Mutations in a nanobody against an ArnR1-like winged helix-turn-helix protein

The target is an ArnR1-like winged helix-turn-helix domain-containing protein from Nitrososphaerota, or possibly one domain of it: MLTITQQRRPFQVSKYRSKMAIIADILEVLIDYGSDGALISAISRRANLSHYAVLDECQRLGDAGMVISMKNKKNHIFRINEKGIQFFFELQRFLAIVQTMNLRY

The starting binder is a nanobody: QLQLVESGGGLVQPGGSLRLSCEASGFTIRNSYNYWYRQAPGKQRELVAFIKNPDVIIYADSVKGRFTISRDNAKNTVYLQMNSLRPEDTAIYYCVTSRRTGSGFEEYWGKGTPVTVSS

A model of the two together, with the target as the first chain:
Amino acid sequence: MLTITQQRRPFQVSKYRSKMAIIADILEVLIDYGSDGALISAISRRANLSHYAVLDECQRLGDAGMVISMKNKKNHIFRINEKGIQFFFELQRFLAIVQTMNLRY
Amino acid sequence: QLQLVESGGGLVQPGGSLRLSCEASGFTIRNSYNYWYRQAPGKQRELVAFIKNPDVIIYADSVKGRFTISRDNAKNTVYLQMNSLRPEDTAIYYCVTSRRTGSGFEEYWGKGTPVTVSS
């Protein structure tokens, strides 16, 4: 058995999201915007994240080959690709398992 | 009872076409994420197509231009039109739905419909 539980936090304060939950929320927003992509401000509002947090996480996702960053004169947008969608699907399944273990604190 | 039932698979020649259907019962697909996955023997499961709503559709690069995902909310059914089929499209095709519940996401998988593309 993989020892994922070694990184498990035994508590959950209801106001904060794990890093993986934050990533899942960002990817969900990008899925909703599809091939048009999403502005940093749209992601920030929809995922309830600071502009800096969106940039940081989207850059990491881009480095992993899961989102595409597109810039023009005034806009910086992110678009999810096939790899990102596959990752989102697997991440949701993982988080559902973790959430079952941690829900109702 | 919530379930997804795929149909429309079969044996087809290279270059041929098939239309897969996935009918949902026990819930409304309008509020869900709908996917087609496929798995060939000995290979990892891979995403084929995704639809959230008519404006949010994504395809795997390997099927872009040949496959079309669509949804009929009145029939509670998701479709995959597969054109210009190739031997490498041979796989079991699964309809998958995820949707939001009061406590998180739920995920439902159909039993799969086999597609064989053989010369």
């Amino acid at each position: 058995m993989l020892t994922i539980t070694q990184q498990r936090r035994p508590f959950q304060v209801s106001k904060y999201r794990s890093k993986m939950a934050i990533i899942a929320d960002i990817l969900e927003v990008l899925i909703d915007y599809g091939s048009d992509g999403a502005l940093i401000s749209a992601i920030s509002r929809r995922a309830n994240l600071s502009h800096y947090a969106v940039l940081d996480e989207c850059q990491r996702l881009g480095d992993a080959g899961m989102v595409i960053s597109m810039k023009n004169k005034k806009n910086h947008i992110f678009r999810i690709n096939e790899k990102g969608i596959q990752f989102f699907f697997e991440l949701q399944r993982f988080l559902a398992i973790v959430q079952t273990m941690n829900l109702r604190y | 009872q919530l379930q997804l039932v795929e149909s429309g698979g079969g044996l087809v020649q290279p270059g041929g076409s098939l239309r897969l259907s996935c009918e949902a019962s026990g819930f409304t697909i309008r509020n869900s994420y709908n996917y087609w996955y496929r798995q060939a023997p000995g290979k990892q499961r891979e995403l084929v197509a995704f639809i959230k709503n008519p404006d949010v559709i994504i395809y795997a690069d390997s099927v872009k231009g040949r496959f079309t995902i669509s949804r009929d909310n009145a029939k509670n059914t998701v479709y995959l039109q597969m054109n210009s089929l190739r031997p490498e499209d041979t796989a079991i095709y699964y309809c998958v739905t995820s949707r939001r519940t009061g406590s998180g996401f739920e995920e439902y998988w159909g039993k799969g419909t086999p597609v064989t593309v053989s010369s």

The target site includes a helix bearing Glu28, Ile31 and Asp32, the loop after it, a helical stretch from Glu82 to Ala96, and the N-terminal strand. Numbering runs sequentially along each chain, following no antibody scheme, and all mutations are in the binder. Nothing here is measured: structures and outcomes alike are computed predictions.

1. Problem: Rate Val56 to Ser, in CDR2, as positive, negative or null for affinity. Solution: Strongly positive, the prediction says. The starting nanobody has no reliable placement, whereas this one docks with Ser56 hydrogen-bonded to the backbone of target Ile31. A small polar group plausibly suits this exposed backbone better than a branched hydrocarbon. Ser56 is kept.

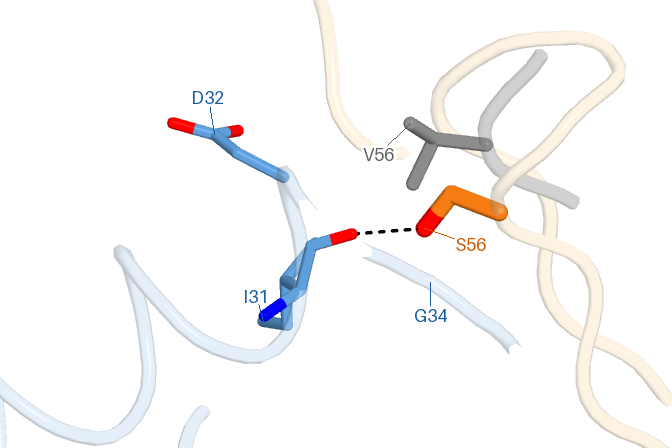
Val56 to Ser, with the old side chain gray, the new one orange, and target Ile31, Asp32 and Gly34 blue. Only one of the repeated predictions is pictured each time, with dashes for its possible hydrogen bonds; the text follows the consensus of the predictions, so the two can differ.

2. Problem: Would Lys52 to Glu, in CDR2, be a gain or a loss for binding? Solution: A large predicted loss. Lys52 lies against target Ile31 and forms a salt bridge with target Asp32. Glutamate probably repels that aspartate, and the binder can no longer be placed with confidence. Lys52 stays.

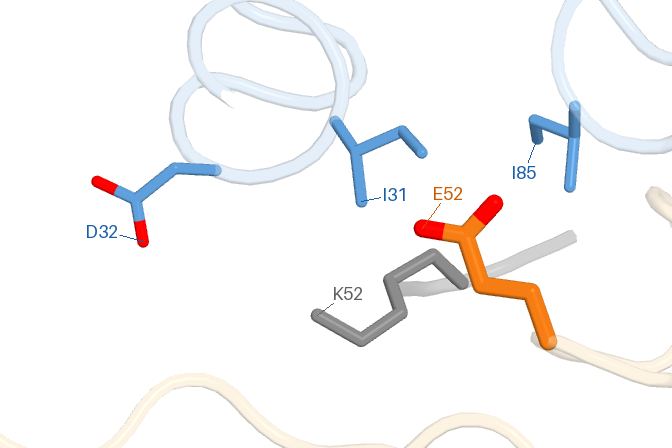
Lys52 to Glu, with target Ile31, Asp32 and Ile85.

3. Problem: With Ser56 to Glu, would the binder hold on more firmly? Solution: No, far less firmly in the model. The hydrogen bond to target Ile31 gives way to contact with target Gly34, and binder Asp55 loses its backbone bond to target Ser35. Glutamate cannot donate a side-chain hydrogen bond and may be too long here. Ser56 stays.

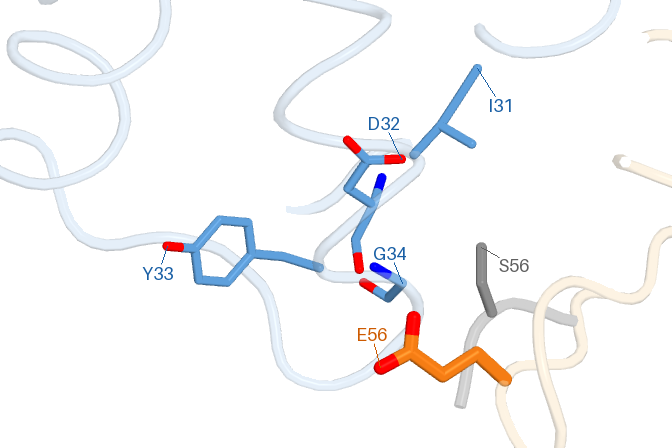
Ser56 to Glu, with target Ile31, Asp32, Tyr33 and Gly34.

4. Problem: Predict the consequence of Ser56 to Thr and Ile58 to Val in CDR2, with Ser98 to Ala in CDR3. Solution: Probably no change in engagement. Thr56 only grazes the target, without serine's hydrogen bond. Val58 keeps target Glu82 and Ile85 and adds Asn81, while Ala98 meets target Phe89 as serine does. The binder shifts, and gains may offset losses. None is carried forward.

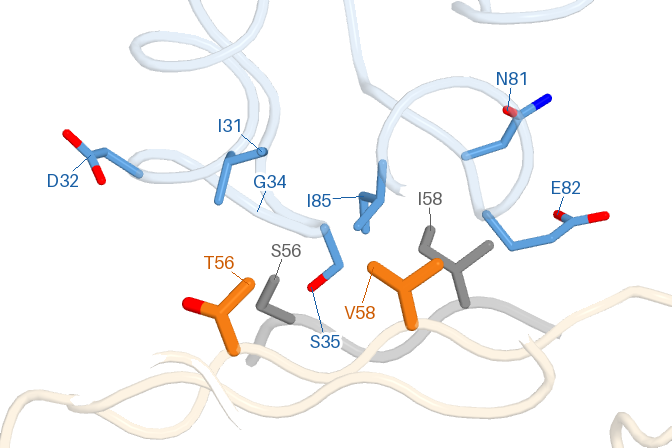
Ile58 to Val and Ser56 to Thr, with target Ile31, Gly34, Asn81, Glu82 and Ile85.

5. Problem: Rate the combination of Phe50 to Asp and Ser56 to Thr in CDR2 with Phe105 to Tyr in CDR3. Solution: Strongly negative for predicted affinity. No dependable docking remains. Phe50 covers target Ile31 and Ile85, where burying a charge could be costly, but this step cannot separate the mutations. All are dropped.

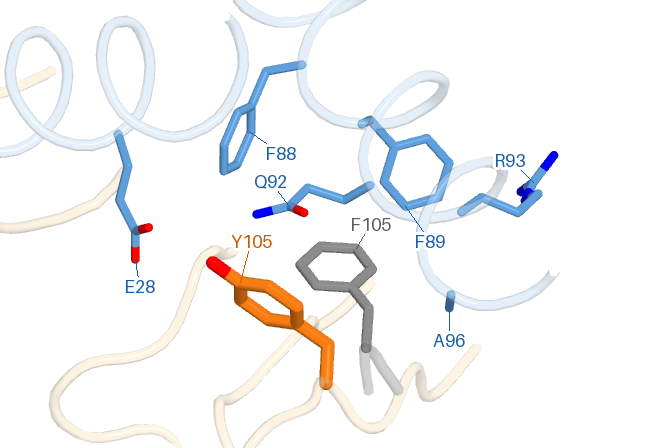
Phe105 to Tyr, with the variant overlaid on the earlier pose near target Phe89, Gln92, Arg93 and Ala96.

6. Problem: Would Tyr35 to Val, in CDR1, be a gain or a loss? Solution: Neither one, as modelled. Valine keeps target Phe89 but no longer reaches Ile85. Binder Tyr33 and Phe50 now also meet that phenylalanine, perhaps making up for contacts lost here and elsewhere. Tyr35 stays.

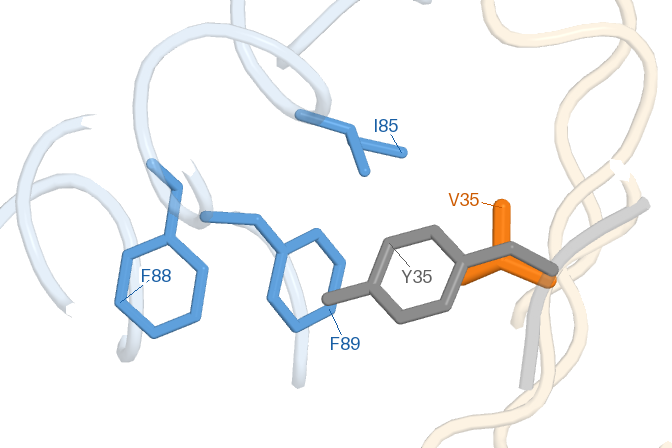
Tyr35 to Val, with target Ile85, Phe88 and Phe89.

7. Problem: With Asp55 to Pro, in CDR2, would the binder hold on more firmly? Solution: Yes, a firmer hold is predicted. The contacts do not readily explain it. Proline gives up the backbone bond to target Ser35, and binder Tyr33 loses its hydrogen bond to target Glu28, although binder Tyr37 gains target Gln86. Proline may stiffen the loop. It enters the best design so far.

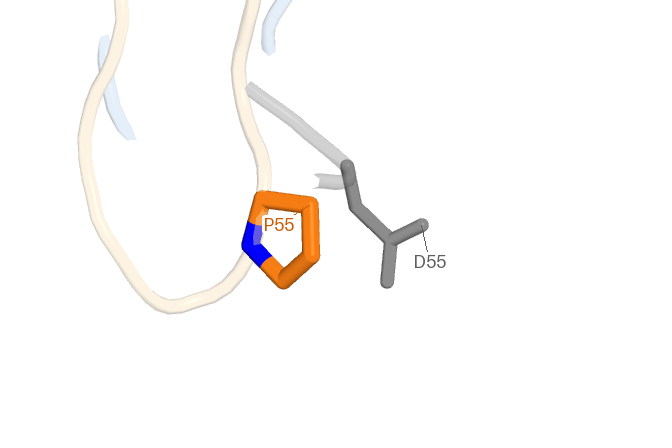
Asp55 to Pro, with the old binder overlaid on the new pose and no target residue near enough to draw.

8. Problem: Predict the consequence of Phe50 to Trp for target engagement. Solution: Much weaker engagement is expected. Tryptophan keeps target Ile31 and Ile85 and adds Phe89, but binder Tyr33, Tyr35 and Leu47 lose target Phe88, Ile85 and Gln86, respectively. The larger ring seems to displace its neighbors. Phe50 stays.

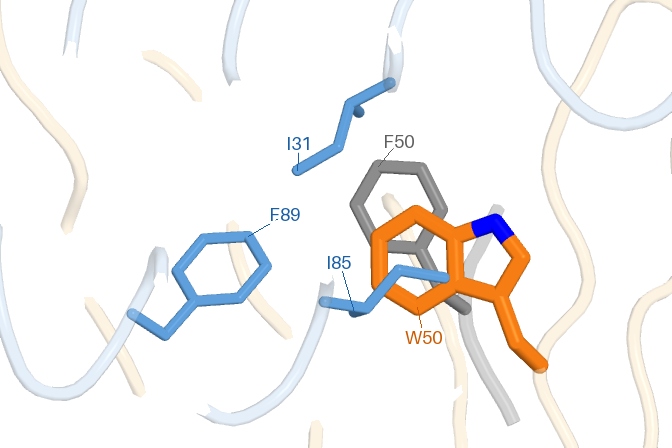
Phe50 to Trp, with target Ile31, Ile85 and Phe89.

9. Problem: Rate Pro55 to Asp, Ile58 to Val and Phe105 to Tyr, taken together. Solution: Positive for predicted affinity. Asp55 regains its backbone bond to target Ser35, and Val58 keeps target Asn81, Glu82 and Ile85 while releasing Gly34. Where Phe105 touches target Phe89 and Gln92, Tyr105 lies along target Gln92, Arg93 and Ala96 and pairs its backbone with target Ile4. Binder Glu107 pairs likewise with target Leu2, suggesting that CDR3 now runs alongside the N-terminal strand. All three mutations are kept.

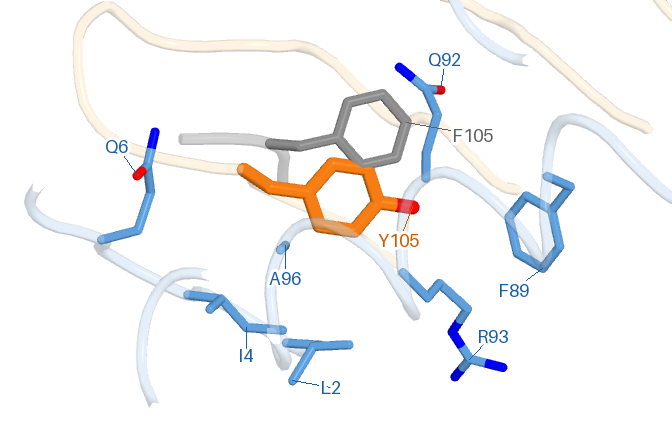
Phe105 to Tyr, with target Leu2, Ile4, Gln92, Arg93 and Ala96.

10. Problem: Would Tyr105 to Phe alone be a gain or a loss? Solution: A predicted loss. Phenylalanine retains only target Gln92, and the backbone bonds to target Leu2, Ile4 and Gln6 disappear. This isolates a benefit of the hydroxyl, which may seat the ring against a partly polar surface and so align CDR3. Tyr105 stays.

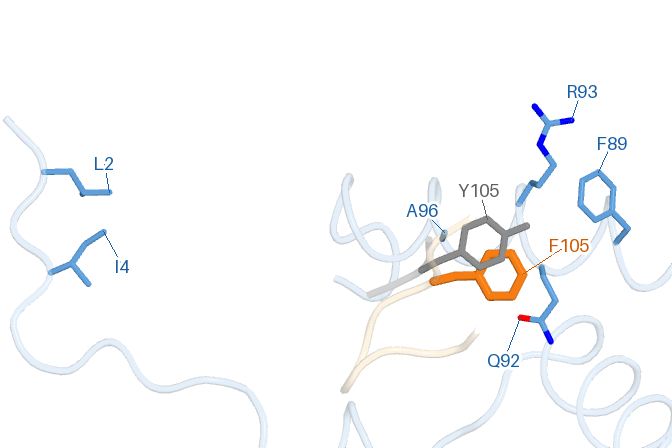
Tyr105 to Phe, with target Ile4, Gln92, Arg93 and Ala96.

11. Problem: With Arg100 to Ser, in CDR3, would the binder hold on more firmly? Solution: No, about as firmly as before, in the model. Arginine only brushes target Glu28 and Gln92, and serine makes no lasting contact, so little seems to be at stake. Arg100 stays.

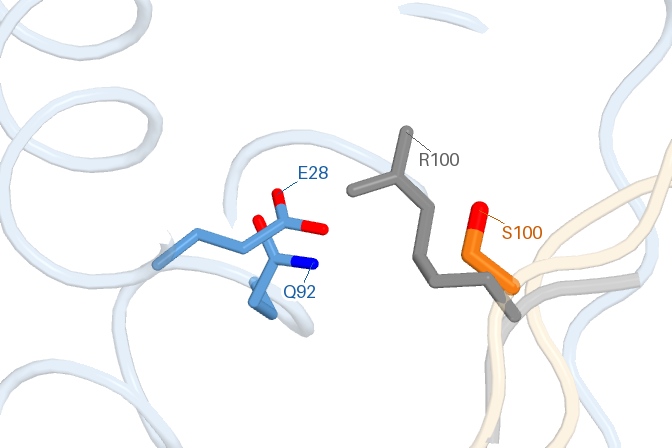
Arg100 to Ser, with target Glu28 and Gln92.

12. Problem: Predict the consequence of Tyr105 to Ala. Solution: Much weaker engagement is expected. Alanine still touches target Gln92 but loses Arg93, Ala96 and the backbone bond to Ile4. Farther off, binder Val58 and Ala60 lose target Asn81 and Glu82, respectively. The penalty exceeds that for phenylalanine, suggesting that the ring itself matters too. Tyr105 stays.

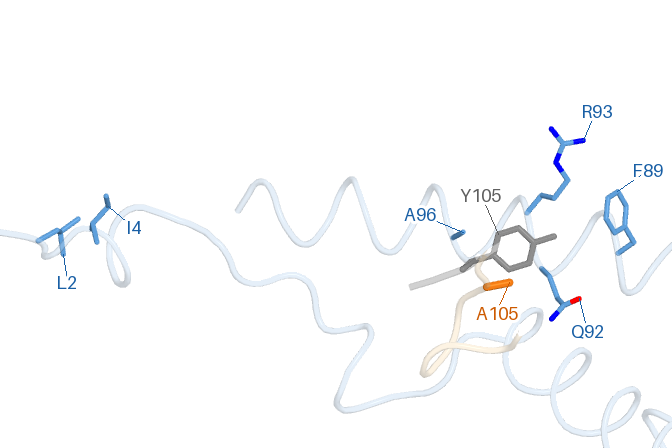
Tyr105 to Ala, with target Ile4, Gln92, Arg93 and Ala96.

13. Problem: Rate Glu107 to Asp, in CDR3, as positive, negative or null. Solution: Strongly negative for computed affinity. Aspartate preserves the salt bridge to target Arg93 and contact with Phe89, but loses both packing and backbone pairing with target Leu2. Binder Ser103 also loses its backbone bond to target Gln6. Charge is apparently insufficient without glutamate's reach. Glu107 stays.

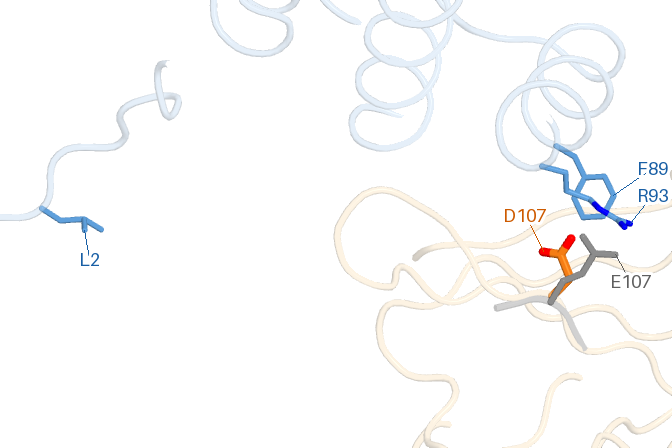
Glu107 to Asp, with target Leu2, Phe89 and Arg93.

14. Problem: Would Tyr35 to Ala, Val58 to Gln and Glu107 to Met together be a gain or a loss? Solution: A large predicted loss. Gln58 adds hydrogen bonds to the backbone of target Ile80 and Glu82, but Ala35 loses target Ile85. Met107 touches target Arg93 without a salt bridge and lets go of target Leu2. CDR3 unpairs from the strand, though no single mutation can be blamed. All are dropped.

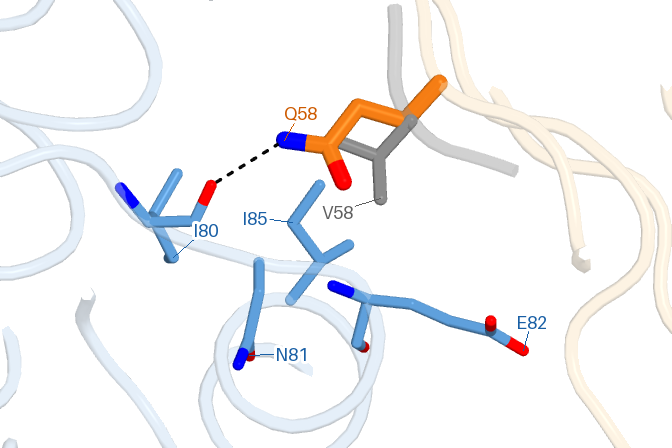
Val58 to Gln, with target Ile80, Asn81, Glu82 and Ile85.

15. Problem: With Ser98 to Leu, would the binder hold on more firmly? Solution: No, a far looser hold is predicted. Serine just skims target Gln92, while leucine presses on target Phe89. The binder shifts, and its Tyr33 and Tyr35 lose target Ile31 and Ile85, respectively. Since alanine is tolerated in the step 4 combination, bulk is the likely trouble. Ser98 stays.

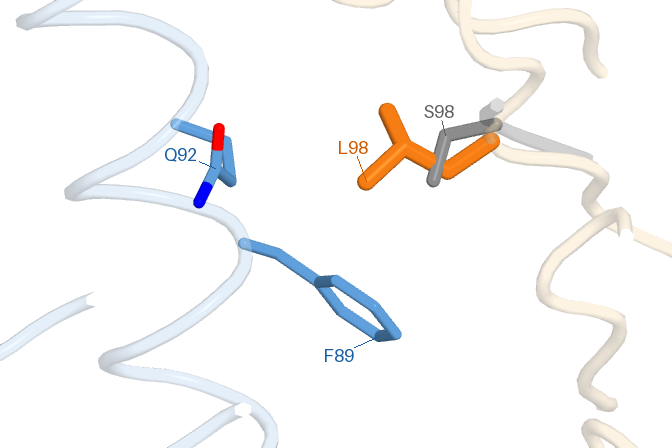
Ser98 to Leu, with target Phe89 and Gln92.

16. Problem: Predict the consequence of Tyr35 to Phe combined with Ser103 to Asn and Tyr108 to Ser in CDR3. Solution: Much weaker engagement is expected. Phe35 loses target Ile85, Asn103 trades the backbone bond with target Gln6 for contact with target Gln99, and Ser108 loses target Met1. Binder Tyr33 also leaves target Glu28 and Phe88. Each mutation's share is unknown, and none is kept.

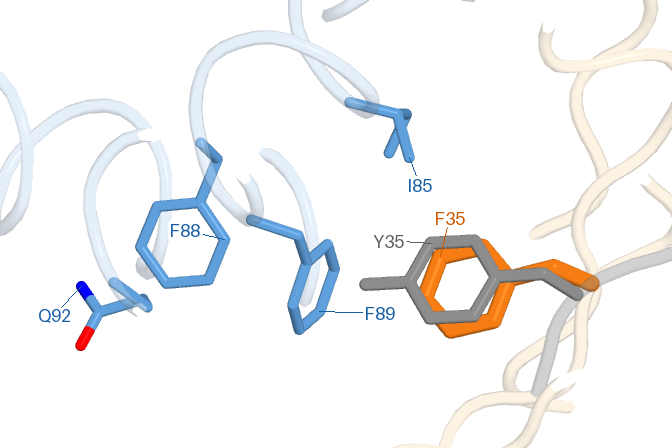
Tyr35 to Phe, with target Ile85, Phe88, Phe89 and Gln92.

17. Problem: Rate Gly104 to Met, in CDR3, as positive, negative or null. Solution: Null, most likely, for predicted affinity. Glycine scarcely meets the target strand, whereas methionine rests on target Thr5. That packing may offset the loss of backbone bonds from binder Ser103 and Tyr105 to target Gln6 and Ile4. Gly104 stays.

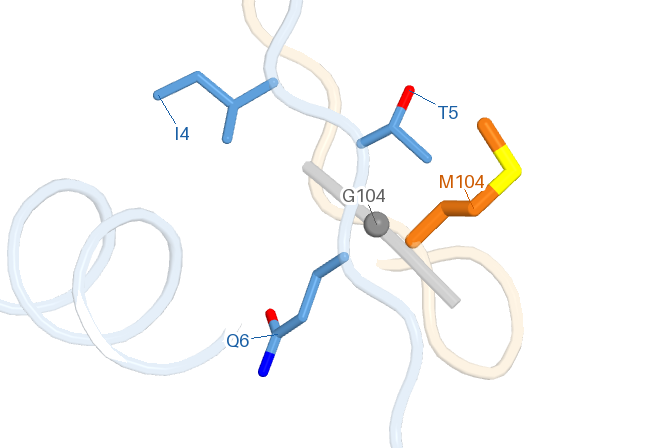
Gly104 to Met, with target Ile4, Thr5 and Gln6.

The best design overall comes from step 9. It carries Val56 to Ser, Ile58 to Val and Phe105 to Tyr, and ranks far above the start in the predictions: QLQLVESGGGLVQPGGSLRLSCEASGFTIRNSYNYWYRQAPGKQRELVAFIKNPDSIVYADSVKGRFTISRDNAKNTVYLQMNSLRPEDTAIYYCVTSRRTGSGYEEYWGKGTPVTVSS

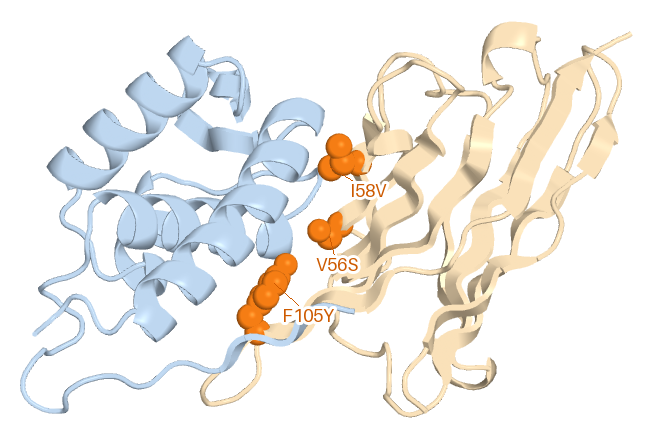
The final complex, with the target pale blue, the binder pale orange, and side chains that differ from the start as orange spheres.

What does this target want from a binder? The predictions favor a fitted hydrophobic center, with binder Tyr33, Tyr35, Leu47, Phe50, Val58, Val96 and Trp109 covering target Ile31, Ile85, Phe88 and Phe89. In CDR2, they favor a small polar side chain at position 56 and a positive one at 52, opposite target Asp32. In CDR3, they favor tyrosine at 105 and the length and charge of glutamate at 107, both linking the target's helix to its N-terminal strand.

Binder positions 35, 55, 100 and 104 show some latitude. The changes to avoid, as modelled, are glutamate at 52 or 56, extra bulk at 50 or 98, and trimming of 105 or 107.